Designing an antibody Fv against an FeS cluster biogenesis domain protein

The chemical problem at this site is to cover a strongly charged surface that offers little hydrophobic area. On this bacterial FeS cluster biogenesis domain-containing protein, a loop rich in acidic side chains lies between a helix and the edge of a sheet, with basic residues mixed in. A binder has to make up for the water it displaces from these groups.

Target sequence: MHIQFTDEAGKLLDGLMADSGRSVLRLEYDTDDCGCGVHGVPLMRLDDKTDPADMHVESDRYTVVMNGEQSLFFRKNMTVEVFKGAFRLKSDEGILNPVISVKQVKEKAEVL

Starting Fv: VH: QVQLVQSGAEVKKPGASVKVSCKASGYTFTRSTMHWVRQAPGQGLEWIGKINPEDGNTHFNQKFEDRATLTVDRSTSTVYMELSSLRSEDTAVYYCAKQQNNALDYWGQGTTVTVSS VL: DIQMTQSPSSLSASVGDRVTITCRTSGNIVNQLAWYQQKPGKAPKLLIYNANYLKDAVPSRFSGSGSGTDYTLTISSLQPEDFATYYCQHHDALSSTFGGGTKVEIK

Every structure here is computed, and every effect on binding comes from a prediction model's assessment of the interface rather than from measurement. Residues marked HC or LC belong to the antibody's heavy or light chain, and unmarked residues belong to the target. Numbering runs sequentially along each chain.

In the starting design, which is the first working design, HC CDR3 runs along the target loop at S59, D60 and R61. LC CDR1 and CDR3 meet the helix from G10 to A18, while HC CDR1 reaches the strand residues H2 and N77.

The first trial is HC N102Q, in CDR3. The asparagine makes a main-chain hydrogen bond with D60, and it both hydrogen-bonds to R61 and rests against it. With the working design as the point of comparison, the predicted binding outcome is a loss. The glutamine pairs its backbone with D60 and R61 and lies against R61 and Y62, while LC N28 lets go of A18. The contacts do not clearly explain the loss, though the longer side chain may crowd the loop.

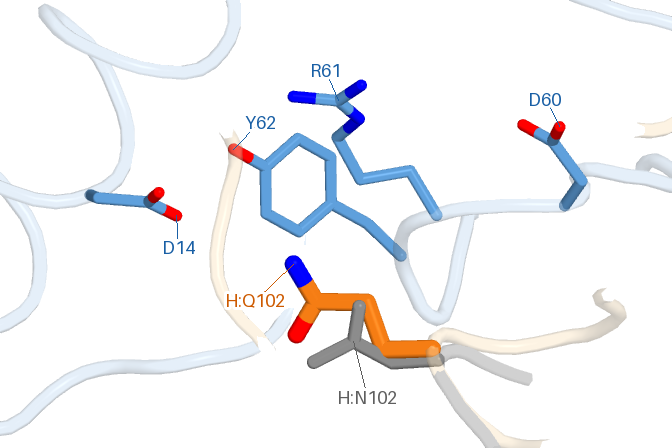
HC N102Q is shown with D14, D60, R61 and Y62, with the old side chain in gray, the new one in orange and target residues in blue. These views use one predicted model apiece and draw its polar contacts as dashes; the text follows the consensus of the predictions, so the two can differ.

Trial 2 makes LC A93D, in CDR3, where the alanine sits against G10 and hydrogen-bonds to D14 through its backbone. Set against the working design, this variant is predicted to be a far weaker binder. No reliable pose emerges, so there are no new contacts to read. The aspartate plausibly needs more room than the helix allows, and it brings negative charge near D14.

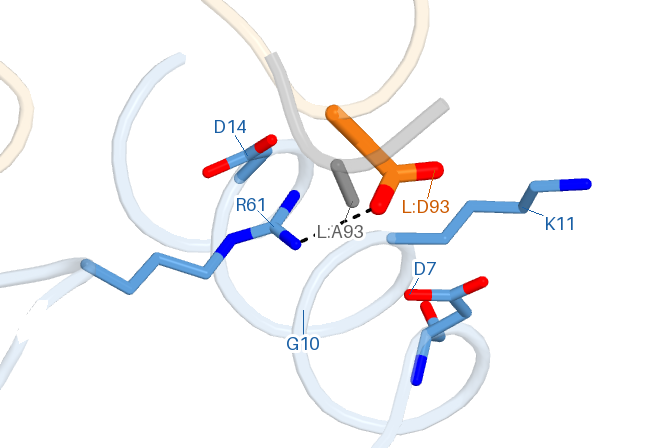
LC A93D is shown with D7, G10, K11, D14 and R61.

Trial 3 tries HC N102F, placing an aromatic ring where the asparagine meets D60 and R61. Against the target, this form is predicted to perform far worse than the working design. The complex cannot be modelled with confidence. Together with the glutamine result, this suggests little space for a larger side chain where the two backbones meet.

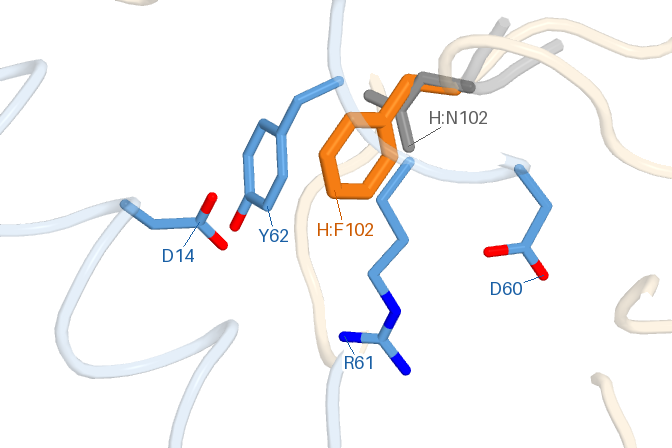
HC N102F is shown with D14, D60, R61 and Y62.

Trial 4 is LC Q32R, at a CDR1 glutamine that hydrogen-bonds to D14. As a result, predicted affinity is neither gained nor lost. The arginine forms a salt bridge with D14 and leans on Y62, but the hydrogen bonds from HC N102 to R61 and from LC N28 to A18 disappear. These changes may cancel, and an exposed salt bridge often adds little because both charges are already well hydrated. The glutamine stays.

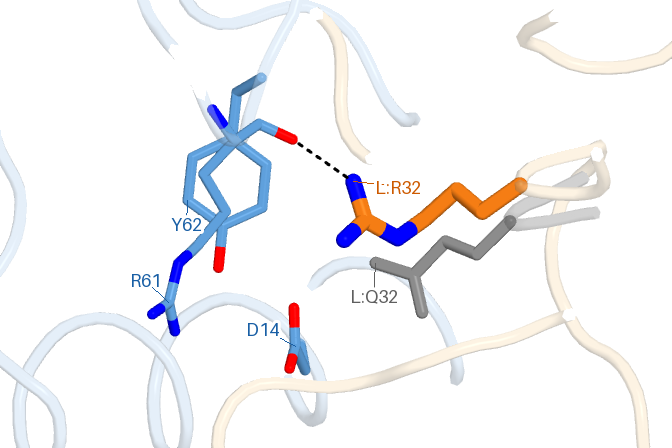
LC Q32R is shown with D14, R61 and Y62.

Trial 5, LC A93G, removes the methyl group that lies against G10. The computed outcome relative to the working design is a large loss, and the antibody finds no dependable placement. Glycine can still make a backbone hydrogen bond, so the likely causes are the missing methyl contact and a more flexible loop.

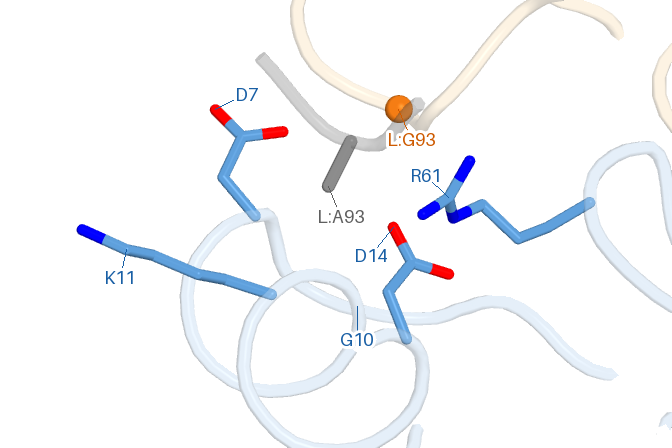
LC A93G is shown with D7, G10, K11, D14 and R61.

Trial 6, LC A93L, puts a larger hydrophobic group at the same contact with G10. This variant is expected to bind far more weakly than the working design, again without a trustworthy pose. Since smaller, larger and charged replacements all fare badly, alanine probably fits closely into the shallow space that G10 leaves on the helix.

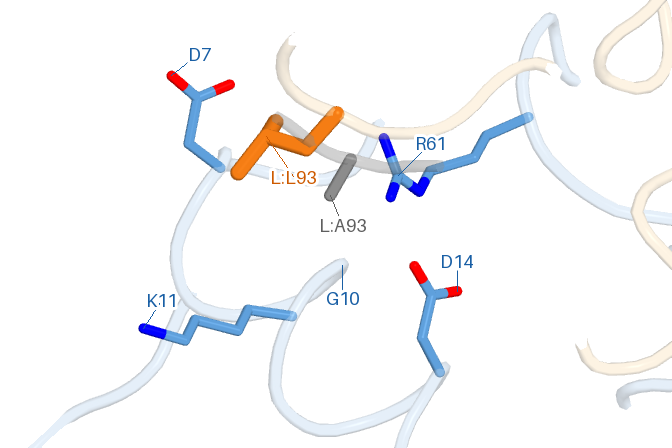
LC A93L is shown with D7, G10, K11, D14 and R61.

Trial 7 makes LC N28S, shortening a CDR1 side chain that hydrogen-bonds to the backbone of A18. The serine form is modelled as performing on a par with the working design. It has no lasting contact with the target, HC N102 loses its hydrogen bond to R61, and LC A93 picks up contact with K11. The bond to A18 seems dispensable, perhaps because water readily replaces it at the rim. The substitution is not kept.

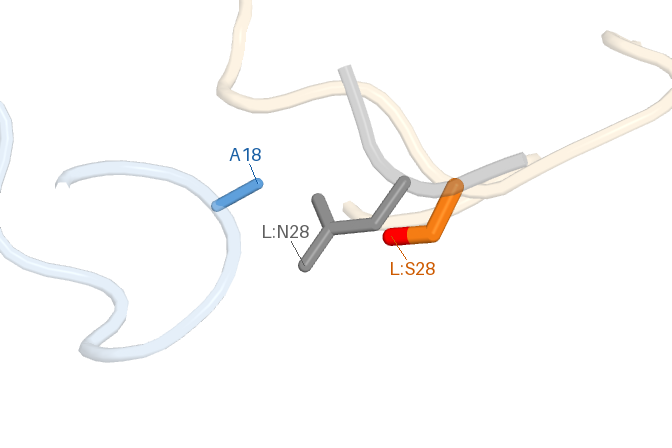
LC N28S is shown with A18.

Trial 8 combines HC N52D with HC N102S. The first asparagine, in CDR2, only grazes Q4, while the second engages D60 and R61. With this pair, much of the predicted affinity is lost, and no convincing pose remains. Added negative charge facing an acidic surface could be responsible, as could a change in how HC CDR3 sits, but neither substitution is tested alone.

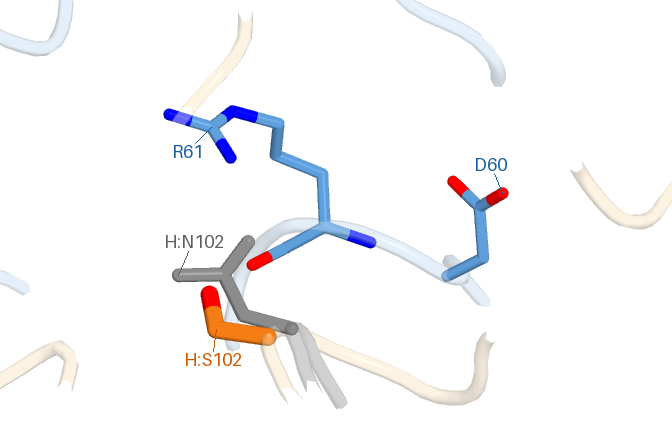
HC N102S is shown with D60 and R61, with the variant laid onto the earlier design's pose.

Trial 9 is LC D92L, in CDR3. The aspartate hydrogen-bonds to R61 through its backbone, and its carboxylate lies close to that of D14. Compared with the working design, the predicted binding outcome is a gain. The leucine rests against D14, although LC Q32 gives up its hydrogen bond to that residue. The likely benefit is relief of charge repulsion, with some added nonpolar contact. LC D92L enters the working design.

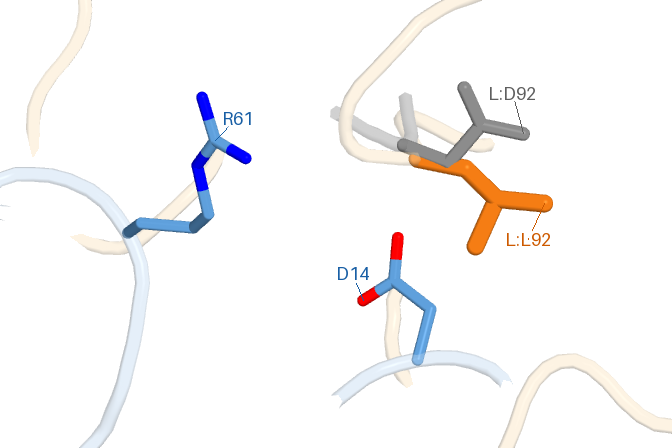
LC D92L is shown with D14 and R61.

Trial 10 tries HC R31H, in CDR1, where the arginine now lies against H2 and hydrogen-bonds to N77. The variant is predicted to be about as good a binder as the working design. Histidine preserves those contacts and adds a backbone hydrogen bond to H2, while HC E54 touches Q4 and LC Q32 regains D14. A flat polar side chain may be enough here, without a full positive charge. The arginine is retained.

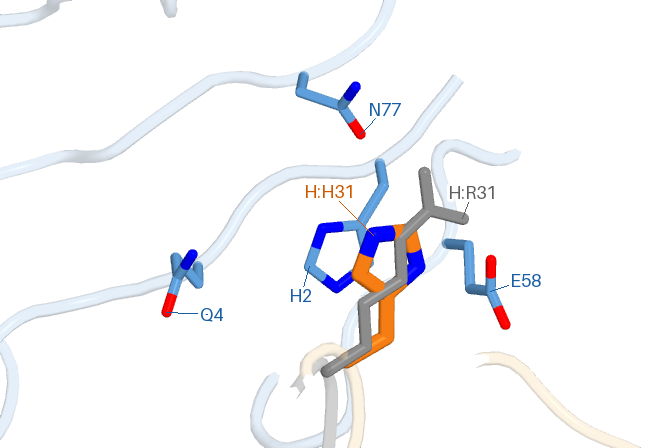
HC R31H is shown with H2, Q4, E58 and N77.

Trial 11 pairs HC T33I with HC Q100L. The CDR1 threonine hydrogen-bonds to D60, and the CDR3 glutamine to the backbone of S59. This form is computed to perform far worse than the working design. The isoleucine only brushes D60 and R61, and the leucine lies on E58. HC N101 and HC N102 both lose their main-chain bonds to D60, despite new contacts elsewhere with S23, T50 and Y62. The nonpolar pair probably unseats HC CDR3 from the loop, though the share of each is unknown.

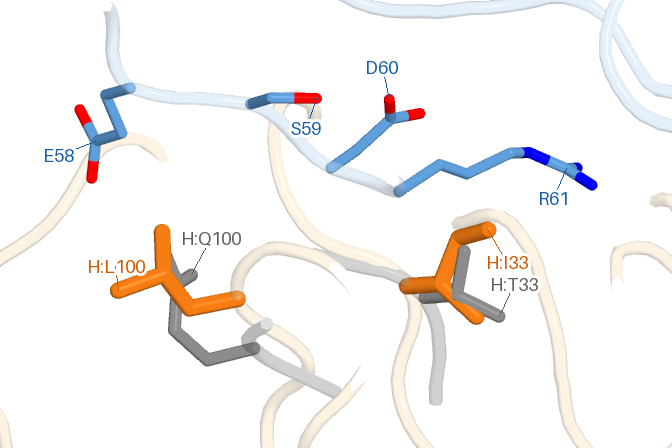
HC Q100L and HC T33I are shown with E58, S59, D60 and R61.

Trial 12 is LC V30M, at a CDR1 valine nestled against M17, A18, G21 and S23. Predicted affinity is lost relative to the working design. The methionine keeps M17 and A18 but trades G21 and S23 for D14. LC L92 loses its contact with D14, while LC Q32 bonds to it again. A compact branched side chain seems to suit the helix end better than a long one that competes with the leucine.

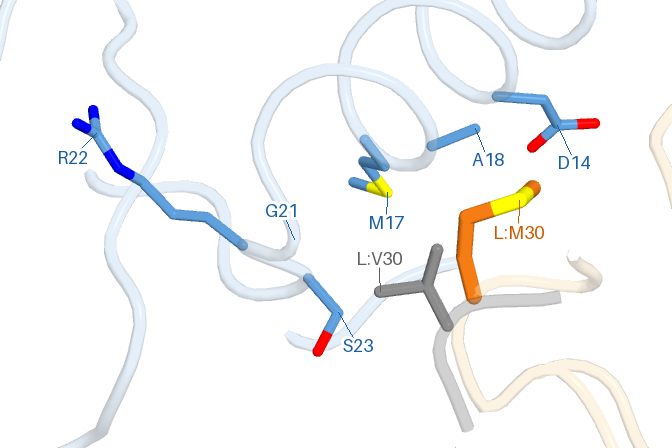
LC V30M is shown with D14, M17, A18, G21, R22 and S23.

Trial 13 makes HC Q100E and HC N102G together. The glutamine bonds to the S59 backbone, and the asparagine pairs its main chain with D60 while resting on R61. Against the working design, the modelled binding outcome is a gain. The glutamate hydrogen-bonds to H2, despite lying near the like charge of E58, and the glycine pairs with the backbone of both D60 and R61. HC R31 trades its hydrogen bond to N77 for one to H2 and settles against Q4 and N77, while HC T33 releases D60. Glycine may let the backbones fit more closely as glutamate secures the strand, but the credit cannot be divided. Both substitutions are carried forward.

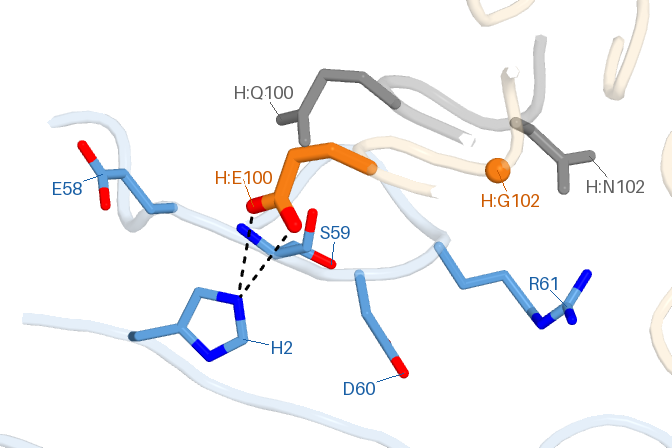
HC Q100E and HC N102G are shown with H2, E58, S59, D60 and R61.

Trial 14 combines HC R31M with HC N57R. HC R31 covers H2, Q4 and N77 and hydrogen-bonds to H2 and the M78 backbone, whereas HC N57, in CDR2, scarcely reaches D7. The variant is predicted to be a much weaker binder than the working design. Methionine covers the same residues without the hydrogen bonds, and the new arginine finds no stable partner. Losing polar contacts would fit the earlier tolerance of histidine, but HC N57R may also contribute.

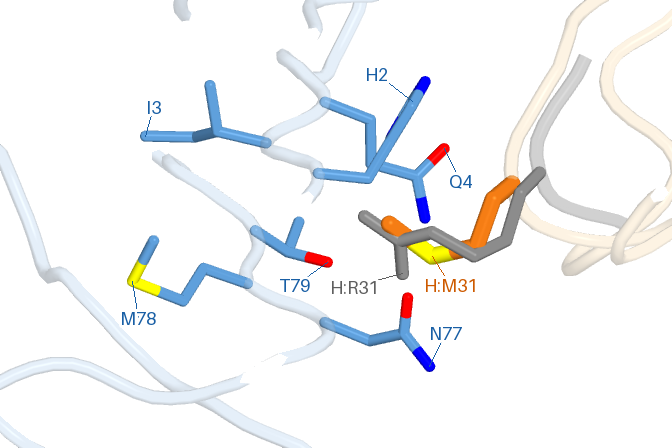
HC R31M is shown with H2, I3, Q4, N77, M78 and T79.

Trial 15 is LC Y53D, in CDR2, where the tyrosine lies against T63. This form is expected to perform far worse than the working design. The aspartate hydrogen-bonds to T63, but LC Q32 leaves Y62, and LC H91 and LC L92 lose their backbone bonds to R61. The ring probably helps seat the light chain in a way that a small charged group cannot.

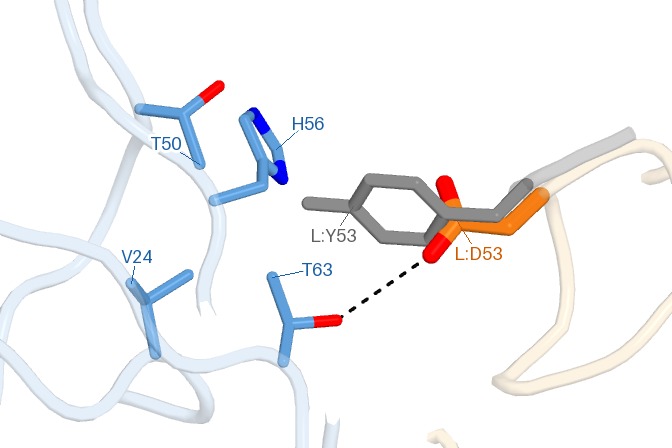
LC Y53D is shown with V24, T50, H56 and T63.

The best design overall comes from trial 13 and carries LC D92L, HC Q100E and HC N102G. It is predicted to bind far better than the starting design, and its interface is modelled with confidence.

Final Fv: VH: QVQLVQSGAEVKKPGASVKVSCKASGYTFTRSTMHWVRQAPGQGLEWIGKINPEDGNTHFNQKFEDRATLTVDRSTSTVYMELSSLRSEDTAVYYCAKQENGALDYWGQGTTVTVSS VL: DIQMTQSPSSLSASVGDRVTITCRTSGNIVNQLAWYQQKPGKAPKLLIYNANYLKDAVPSRFSGSGSGTDYTLTISSLQPEDFATYYCQHHLALSSTFGGGTKVEIK

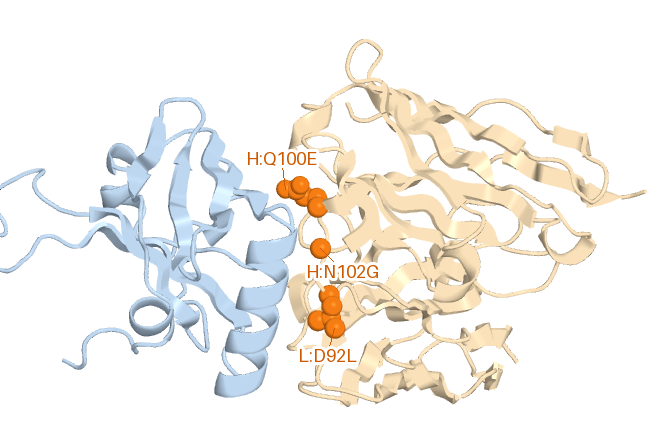
The whole final complex is shown with the target in pale blue, the binder in pale orange and the side chains that differ from the start as orange spheres.

The predictions favor a binder that grips the S59 to R61 loop through backbone hydrogen bonds, from HC N101, HC G102, LC H91 and LC L92. At HC 102 they favor glycine, in combination with a glutamate at HC 100 that reaches H2. Along the helix they favor alanine at LC 93 against G10, leucine at LC 92 beside D14, and compact valine at LC 30 against M17 and A18. HC 31 appears to need a polar side chain such as arginine or histidine at H2 and N77, and LC 53 does best with its tyrosine on T63. HC K50, HC H59 and LC L94 also meet D7 in the final model but are untested, while LC 28 and LC 32 tolerate the changes tried.

The predictions argue against acidic residues at LC 92 and LC 53, any of the tested replacements for LC A93, extra bulk at HC 102 or LC 30, and nonpolar side chains at HC 33 and HC 100 together. A new salt bridge or hydrogen bond is not in itself a predicted gain on this target, especially if it costs the backbone bonds to D60 and R61.